Interviewer: The target is ribonuclease H from Araneus ventricosus: MNPIFIYYTDGSKTDGRTGCGIALFRGGEEIKTLSIRLNNDSSVFMAEAYAIKIALLEAQSLNDSTIPVHIFTDSMSVLKSLEAVNDRFQIITDIKTISENLNCSFHWIKAHVGTHGNERADILAKEATYKDDVDVFLGTP

The starting binder is a nanobody: QVQLVESGGGLVQAGGSLRLSCAASGSISIIYIMGWYRQAPGKQRELVAAITDKGDIEYADSVKGRFTLSRDNAKNTVYLQMNSLKPEDTAVYYCNVIGGGEYWGQGTQVTVSS

Co-folded model of the target and the binder:
């Protein structure tokens, strides 16, 4: 049961610019980060969901299906969407599909209360909003 | 309004044992991860052991086989049994809880004399 992978994820929108932040922790240490600029018409909900999807894809690429993965988000709306039987958004379906082959759990954490990993993900998401170039174009409705 | 109460630290001879406990109380709806970190003087704080709400446990390589982490979910309490203690285990041990927020204990001193 060692190691345990802990991901903190966040989405941010600053002055119309949207970004994602992902921070991976193992053994209490930050071992990988991602900062991803999205197209400007992406919502915060989509940014938060995309951050989770990328964390899952990263976890899938780094380990076999037996290593526990814990994903933390401050987005209650994304978590409620993941619990729903019917998916309104393809990105939620994607997350569910990827997670079926992983030993993963999704957890809510309160924003802005000094949780180190969540603060790291928030910083990374905000840094992504400052990028000039879009890294990923999410579909428009 | 979350309090962590740590106990069980102290002075012990090399080869001895100690049992640390940490009880979480207050306005906690759910706890995802509980564990112990330690910090020796002049060193960075390091993970000792952590347990998740699903029962997954991680140990630092330096303590595997000597330390055992367990939890009592009904009491929101985590226990660290430390056997075969070595002088290099000397540190302040901090309880850490993640559950809606992140919380740290005040720390308890463990001193292992040779």
């Amino acid at each position: 049961m060692n190691p345990i992978f802990i991901y903190y994820t966040d989405g941010s929108k600053t002055d119309g610019r949207t970004g994602c932040g992902i921070a991976l922790f193992r053994g209490g240490e930050e071992i990988k980060t991602l900062s991803i600029r999205l197209n400007n018409d992406s919502s915060v909900f989509m940014a938060e969901a995309y951050a989770i999807k990328i964390a899952l894809l990263e976890a899938q690429s780094l380990n076999d299906s037996t290593i526990p993965v814990h994903i933390f988000t401050d987005s209650m709306s994304v978590l409620k969407s993941l619990e729903a039987v019917n998916d309104r958004f393809q990105i939620i379906t994607d997350i569910k599909t990827i997670s079926e082959n992983l030993n993963c759990s999704f957890h809510w954490i309160k924003a802005h209360v000094g949780t180190h990993g969540n603060e790291r993900a928030d910083i990374l998401a905000k840094e992504a909003t400052y990028k000039d170039d879009v890294d990923v174009f999410l579909g428009t409705p | 309004q979350v309090q962590l109460v740590e106990s069980g630290g102290g002075l012990v001879q090399a080869g001895g044992s100690l049992r640390l406990s940490c009880a979480a109380s207050g306005s906690i709806s759910i706890i995802y991860i509980m564990g112990w970190y330690r910090q020796a003087p002049g060193k960075q704080r390091e993970l000792v052991a952590a347990i998740t709400d699903k029962g997954d446990i991680e140990y630092a390589d330096s303590v595997k086989g000597r330390f055992t982490l367990s939890r009592d979910n009904a009491k929101n309490t985590v226990y660290l049994q430390m056997n075969s203690l070595k002088p290099e285990d000397t540190a302040v041990y901090y309880c850490n809880v993640i559950g809606g927020g992140e919380y740290w204990g005040q720390g308890t001193q463990v001193t292992v004399s040779s």

Where do they meet?

Designer: Along several target strands and their neighboring loops. Binder Tyr32 and Ile33 in CDR1 and Ile98 in CDR3 gather around target Phe72. CDR2 lies by target Ile4 and His70, framework residues meet target Gly27 and Gly28, and CDR3 reaches the stretch from target Lys110 to His116. Numbering is sequential along each chain, not an antibody scheme. All the structures and outcomes here come from computation, not measurement.

Interviewer: Binder Thr52 rests on target Ile4 and His70, while binder Gly101 grazes target Ile109, Val113 and Thr115. Does T52V with G101L hurt binding?

Designer: Yes, predicted binding suffers badly. The mutant has no reliable pose, and neither mutation can be singled out. The starting design stays the parent sequence until a mutant beats it.

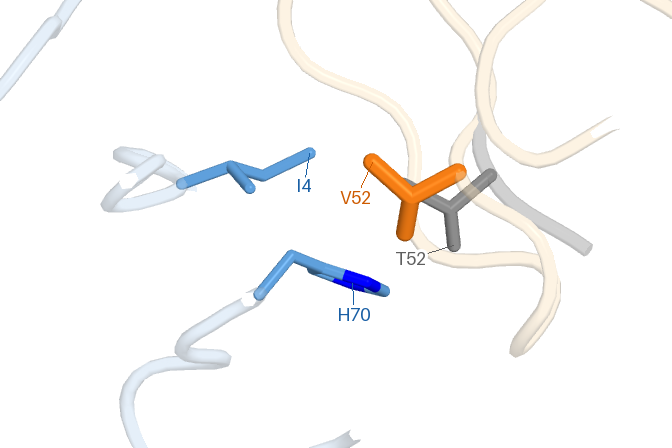
T52V overlaid on the parent pose near target Ile4 and His70, with the old side chain gray, the new one orange and target residues blue. The close-ups each come from a single predicted structure, whose polar contacts are dashed; the text follows the consensus of the predictions, so the two can differ.

Interviewer: Binder Glu58 touches target Pro3 and Ile4 and hydrogen-bonds to the target backbone at Ile4 and Gly27. Is E58V with G101L an improvement?

Designer: No, it's a large predicted step backward, with no clear placement. Valine's side chain cannot make those bonds, though G101L may also contribute.

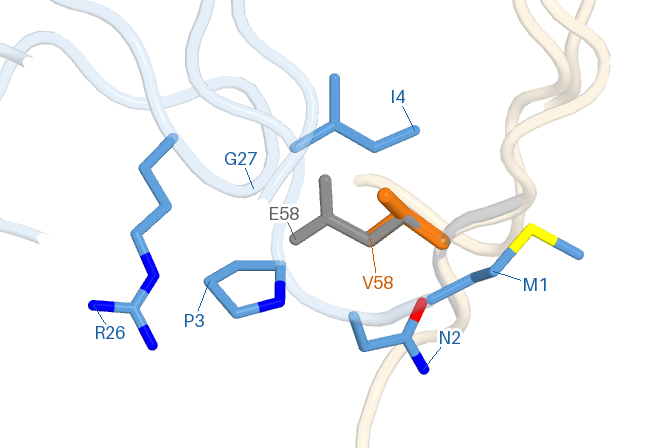
E58V overlaid on the parent pose near target Pro3, Ile4 and Gly27.

Interviewer: Binder Ile33 sits against target Ile6 and Phe72, and binder Ile57 brushes the target's N-terminus. Does the I33S, I57V mutant bind more tightly?

Designer: No, modelled binding is far weaker and the pose uncertain. Small, polar serine probably covers that hydrophobic patch poorly, but its effect isn't isolated.

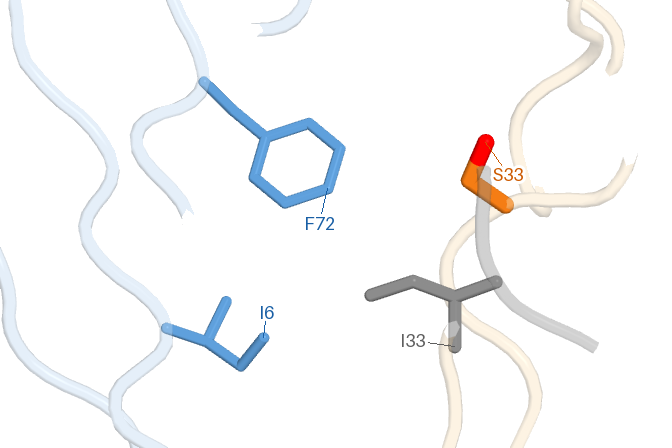
I33S beside target Ile6 and Phe72.

Interviewer: How does T52V fare alone, at the contact with target Ile4 and His70?

Designer: Far worse in the prediction, with no settled pose. Valine is about threonine's size but lacks its hydroxyl, which suggests the polar group matters.

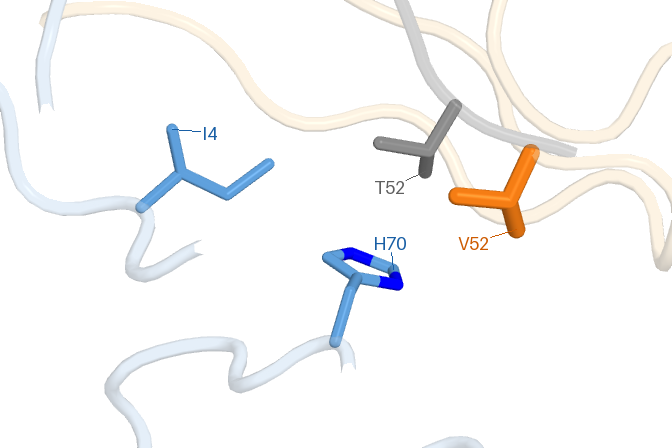
T52V beside target Ile4 and His70.

Interviewer: Binder Ile57 skims target Met1, Asn2 and Ile4, while binder Tyr59 has no lasting contact. Does I57S with Y59P reduce binding?

Designer: Yes, computed binding drops, and the placement becomes doubtful. Those light contacts explain little, though proline might distort the strand carrying binder Glu58.

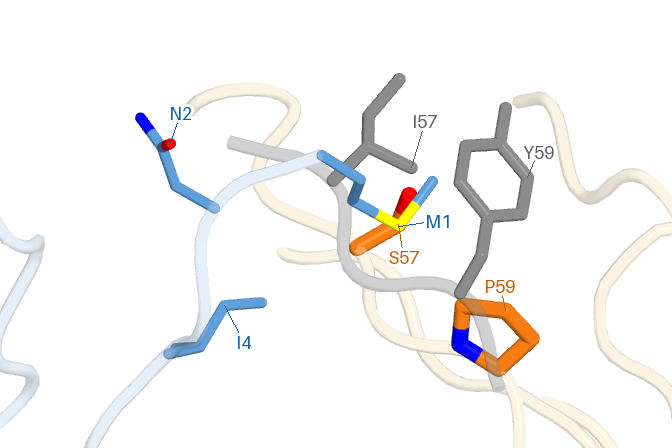
I57S and Y59P with target Met1, Asn2 and Ile4.

Interviewer: Binder Tyr32 lies against target Phe72 and His107, and binder Asp53 just reaches target His70 and His107. Does Y32W with D53N hurt?

Designer: No, it's predicted to help, and this becomes the parent sequence. Trp32 keeps both contacts and adds a hydrogen bond to the backbone of target Trp108. Asn53 remains peripheral, and binder Glu58 loses its bond to target Ile4. The larger ring may fit better, but either mutation could be responsible.

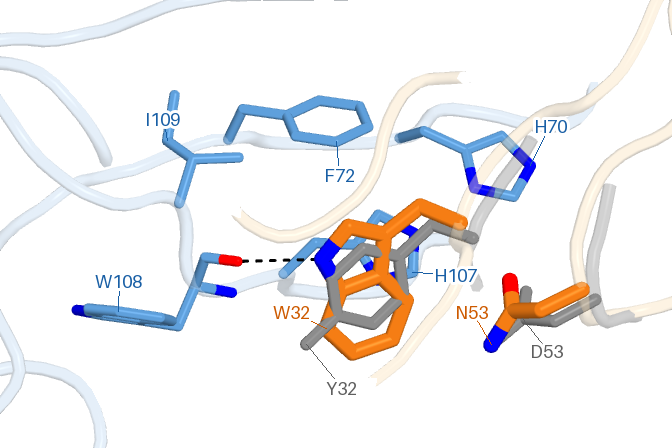
Y32W and D53N with target His70, Phe72, His107 and Trp108.

Interviewer: Binder Glu58 now touches target Ile4 and bonds to target Gly27, with binder Ile57 grazing target Met1 and Ile4. Is I57F with E58H an improvement?

Designer: No, the model makes it a big step backward and gives no dependable pose. Two rings may be hard to accommodate here, or histidine may miss glutamate's backbone bond.

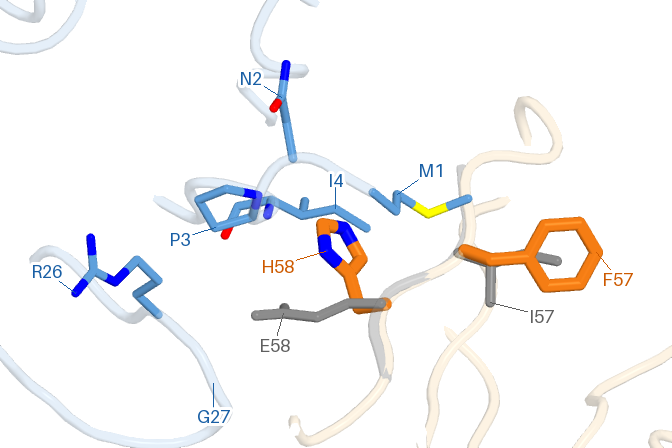
E58H and I57F overlaid on the parent pose near target Met1, Ile4 and Gly27.

Interviewer: I33L reshapes the side chain on target Ile6 and Phe72, and E58D shortens the one reaching target Gly27. Does that mutant bind more tightly?

Designer: No, expected binding is much weaker, and the pose is unresolved. Both mutations preserve chemistry, so shape or reach probably matters at one position or both.

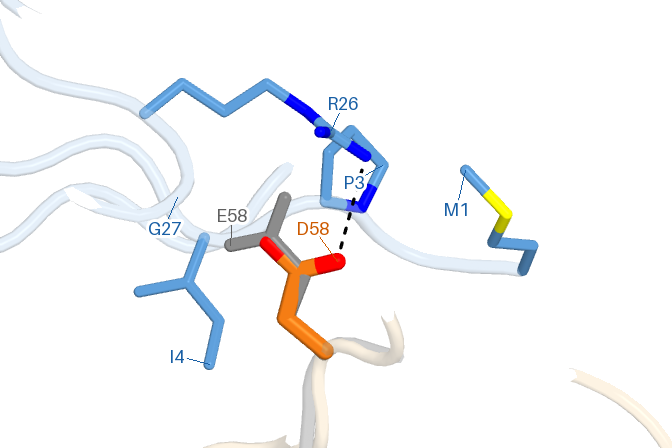
E58D with target Ile4, Arg26 and Gly27.

Interviewer: In CDR3, Gly99 brushes target Trp108 and Ile109, and Gly100 bonds backbone to backbone with target Lys110. How does G99Y with G100S fare?

Designer: It's predicted to fare worse. Ser100 keeps the bond and gains contact with target Trp108, while Tyr99 hardly engages. These contacts don't explain the loss; perhaps the loop needs glycine's flexibility at 99.

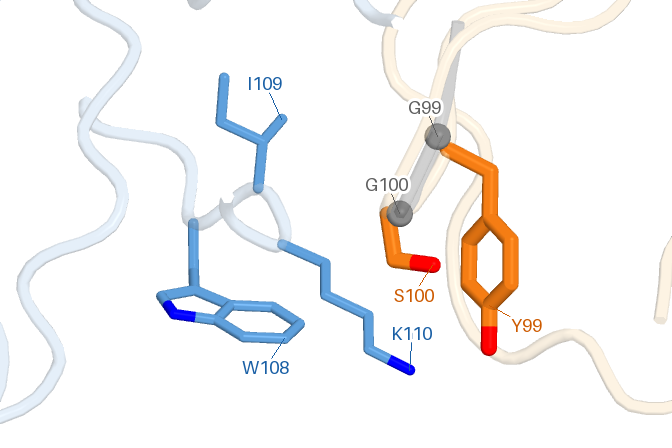
G100S and G99Y beside target Trp108, Ile109 and Lys110.

Interviewer: Does G100E alone, at that same backbone link to target Lys110, reduce binding?

Designer: No, it increases predicted binding and joins the parent sequence. Glu100 retains the link and lays its side chain against target Trp108, probably supplying packing that glycine cannot.

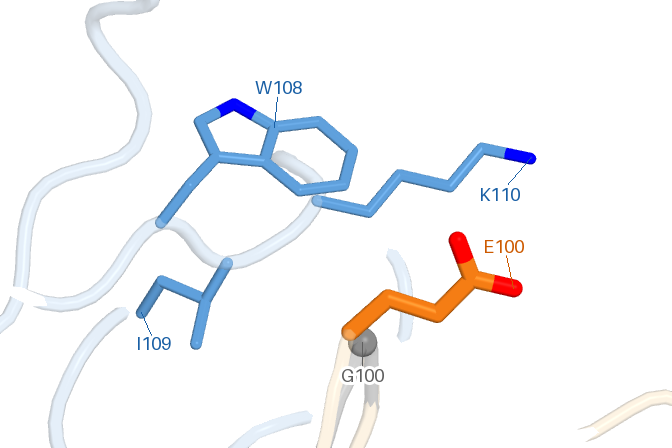
G100E beside target Trp108, Ile109 and Lys110.

Interviewer: Binder Trp32 contacts target Phe72 and His107 and bonds to target Trp108. Does W32L hurt?

Designer: Yes, severely, according to the model. Leucine still touches both rings but loses the hydrogen bond. The site seems to prefer a broad aromatic side chain with a donor group.

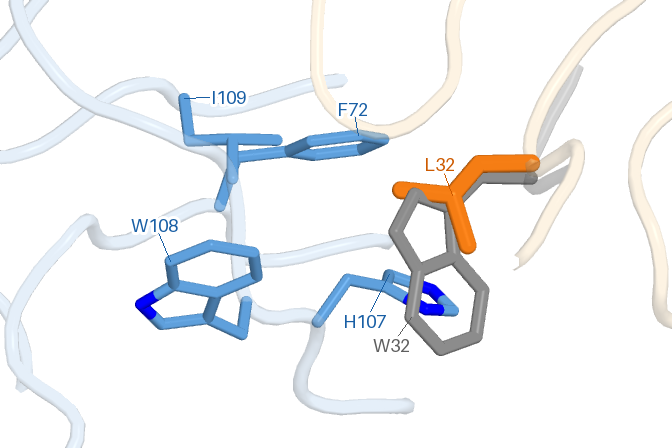
W32L beside target Phe72, His107 and Trp108.

Interviewer: Return to binder Ile33, on target Ile6 and Phe72, and binder Glu58, on target Ile4 and Gly27. Is I33L with E58Q an improvement?

Designer: No, it's a major predicted setback, without a trustworthy pose. Altered branching at 33 or lost charge at 58 could each account for it.

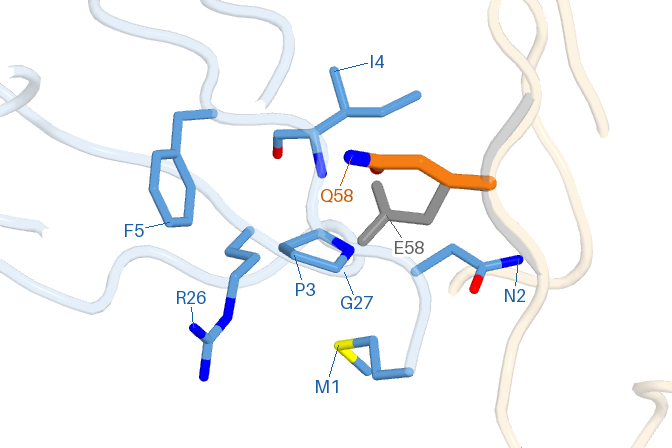
E58Q overlaid on the parent pose near target Ile4, Arg26 and Gly27.

Interviewer: E58I alone replaces the glutamate touching target Ile4 and bonding to target Gly27. Does this mutant bind more tightly?

Designer: No, computed binding is far weaker, and no firm placement emerges. This isolates position 58, where a hydrophobic side chain apparently cannot replace the carboxylate.

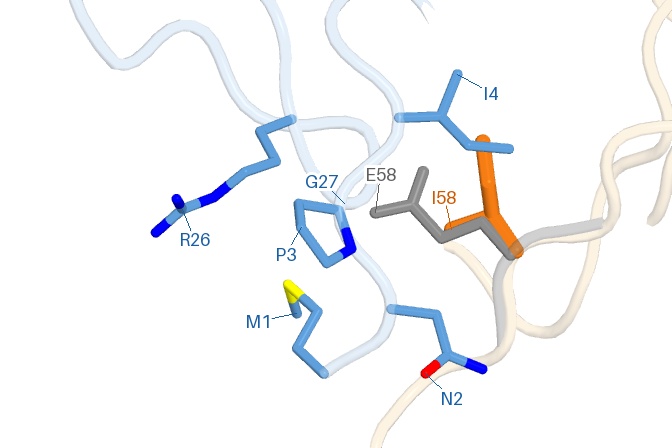
E58I overlaid on the parent pose near target Pro3, Ile4 and Gly27.

Interviewer: Binder Asp56 touches target Ile4 and Pro68 and bonds to target His70, while binder Trp32 meets target Phe72, His107 and Trp108. How does W32Y with D56N fare?

Designer: Worse, by prediction. Tyr32 keeps tryptophan's contacts, even the hydrogen bond, but Asn56 retains only target Pro68. Binder Ile33 leaves target Phe72, and binder Glu58 loses its bond to target Gly27 while picking up target Pro3. Binder Tyr37 gains interactions with target Gly27 and Gly28. Losing the bond to target His70 may matter, but the changes are too widespread to be sure.

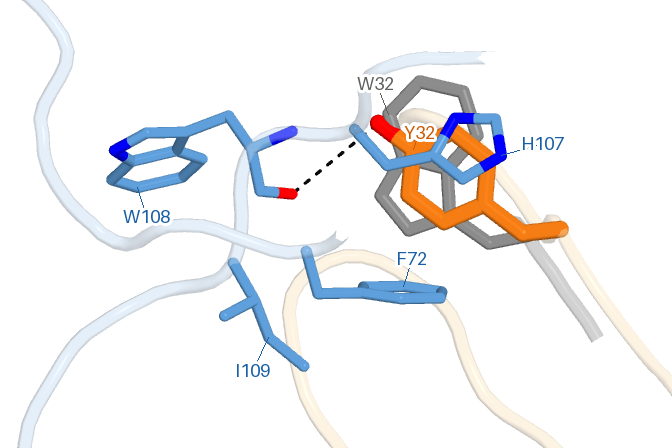
W32Y beside target Phe72, His107 and Trp108.

Interviewer: Does E58L, again at the contact with target Ile4 and Gly27, reduce binding?

Designer: Yes, modelled binding falls sharply, leaving the pose in doubt. Like isoleucine, leucine has no side-chain group to bond with the target backbone, which is a likely cause.

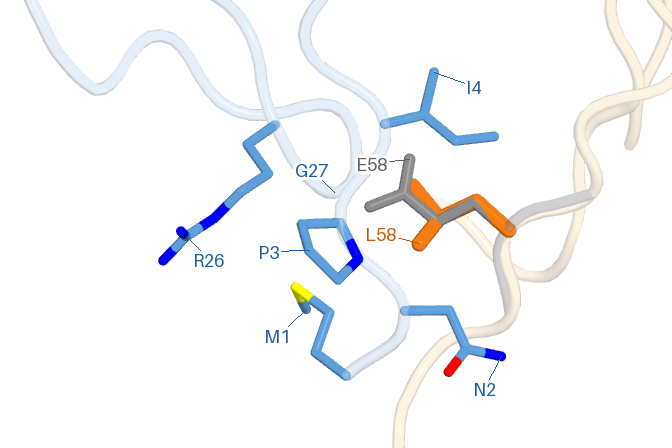
E58L overlaid on the parent pose near target Ile4, Arg26 and Gly27.

Interviewer: Binder Thr52 now rests on target His70, and binder Glu100 engages target Trp108 and Lys110. Does T52S with E100G hurt?

Designer: Yes, it's expected to. Ser52 keeps its contact, and binder Glu58 regains target Pro3 and the bond to target Ile4. Gly100 holds the backbone link but loses target Trp108. That fits the earlier benefit of glutamate, although serine may contribute too.

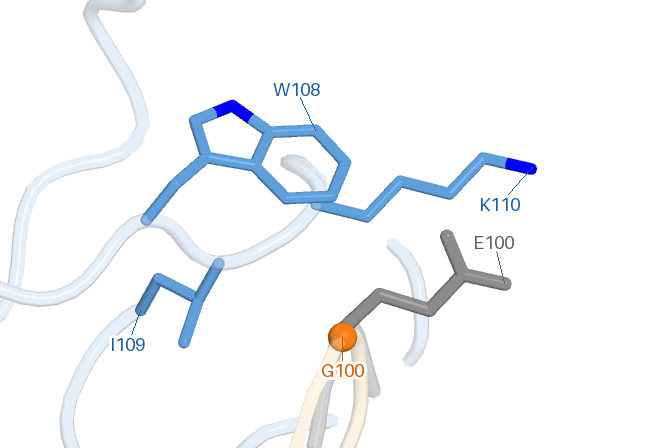
E100G beside target Trp108, Ile109 and Lys110.

Interviewer: Binder Asp56 meets target Ile4, Pro68 and His70, while binder Gly101 only skims target Val113 and Thr115. Is D56E with G101R an improvement?

Designer: Yes, a predicted improvement, and both are carried forward. Glu56 gives up target Ile4 but keeps target Pro68 and the bond to target His70. Arg101 lies against target Val113 and bonds to its backbone, and binder Lys54 gains a bond to target Asn103. The added bonds plausibly help, though neither mutation can take sole credit.

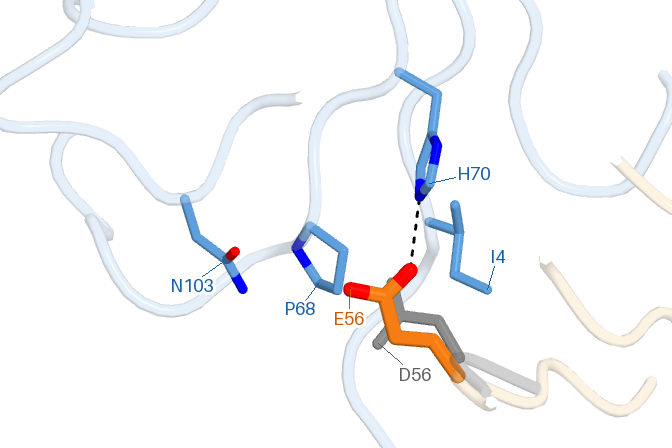
D56E with target Ile4, Pro68, His70 and Asn103.

Interviewer: Which design comes out best overall?

Designer: The one carrying Y32W, D53N, D56E, G100E and G101R, which has a confidently modelled interface and is predicted to bind far better than the start: QVQLVESGGGLVQAGGSLRLSCAASGSISIIWIMGWYRQAPGKQRELVAAITNKGEIEYADSVKGRFTLSRDNAKNTVYLQMNSLKPEDTAVYYCNVIGEREYWGQGTQVTVSS

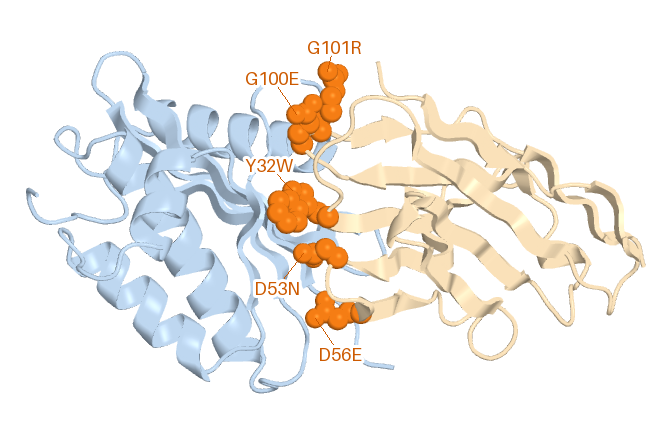
The final complex, with the target pale blue, the binder pale orange and side chains that differ from the start as orange spheres.

Interviewer: What does this target want from a binder?

Designer: The predictions favor a hydrophobic cluster around target Phe72, made of binder Ile33, Ile98 and an aromatic hydrogen-bond donor at 32, tryptophan in the best design. In CDR2, they favor threonine at 52, an acidic residue at 56 facing target His70, and glutamate at 58 reaching the backbone of target Gly27.

In CDR3, they favor keeping the backbone link to target Lys110 and the bonds from binder Glu102 to target Thr115 and His116. Long side chains add to these: glutamate at 100 against target Trp108 and, in a gain shared with D56E, arginine at 101 against target Val113.

The clearest things to avoid in the binder are leucine at 32, valine at 52 and hydrophobic residues at 58. Every mutant that replaces Glu58 is predicted to bind far worse. Changes at 33, 57, 59 and 99 also accompany predicted losses, but only in pairs, so those warnings are less certain.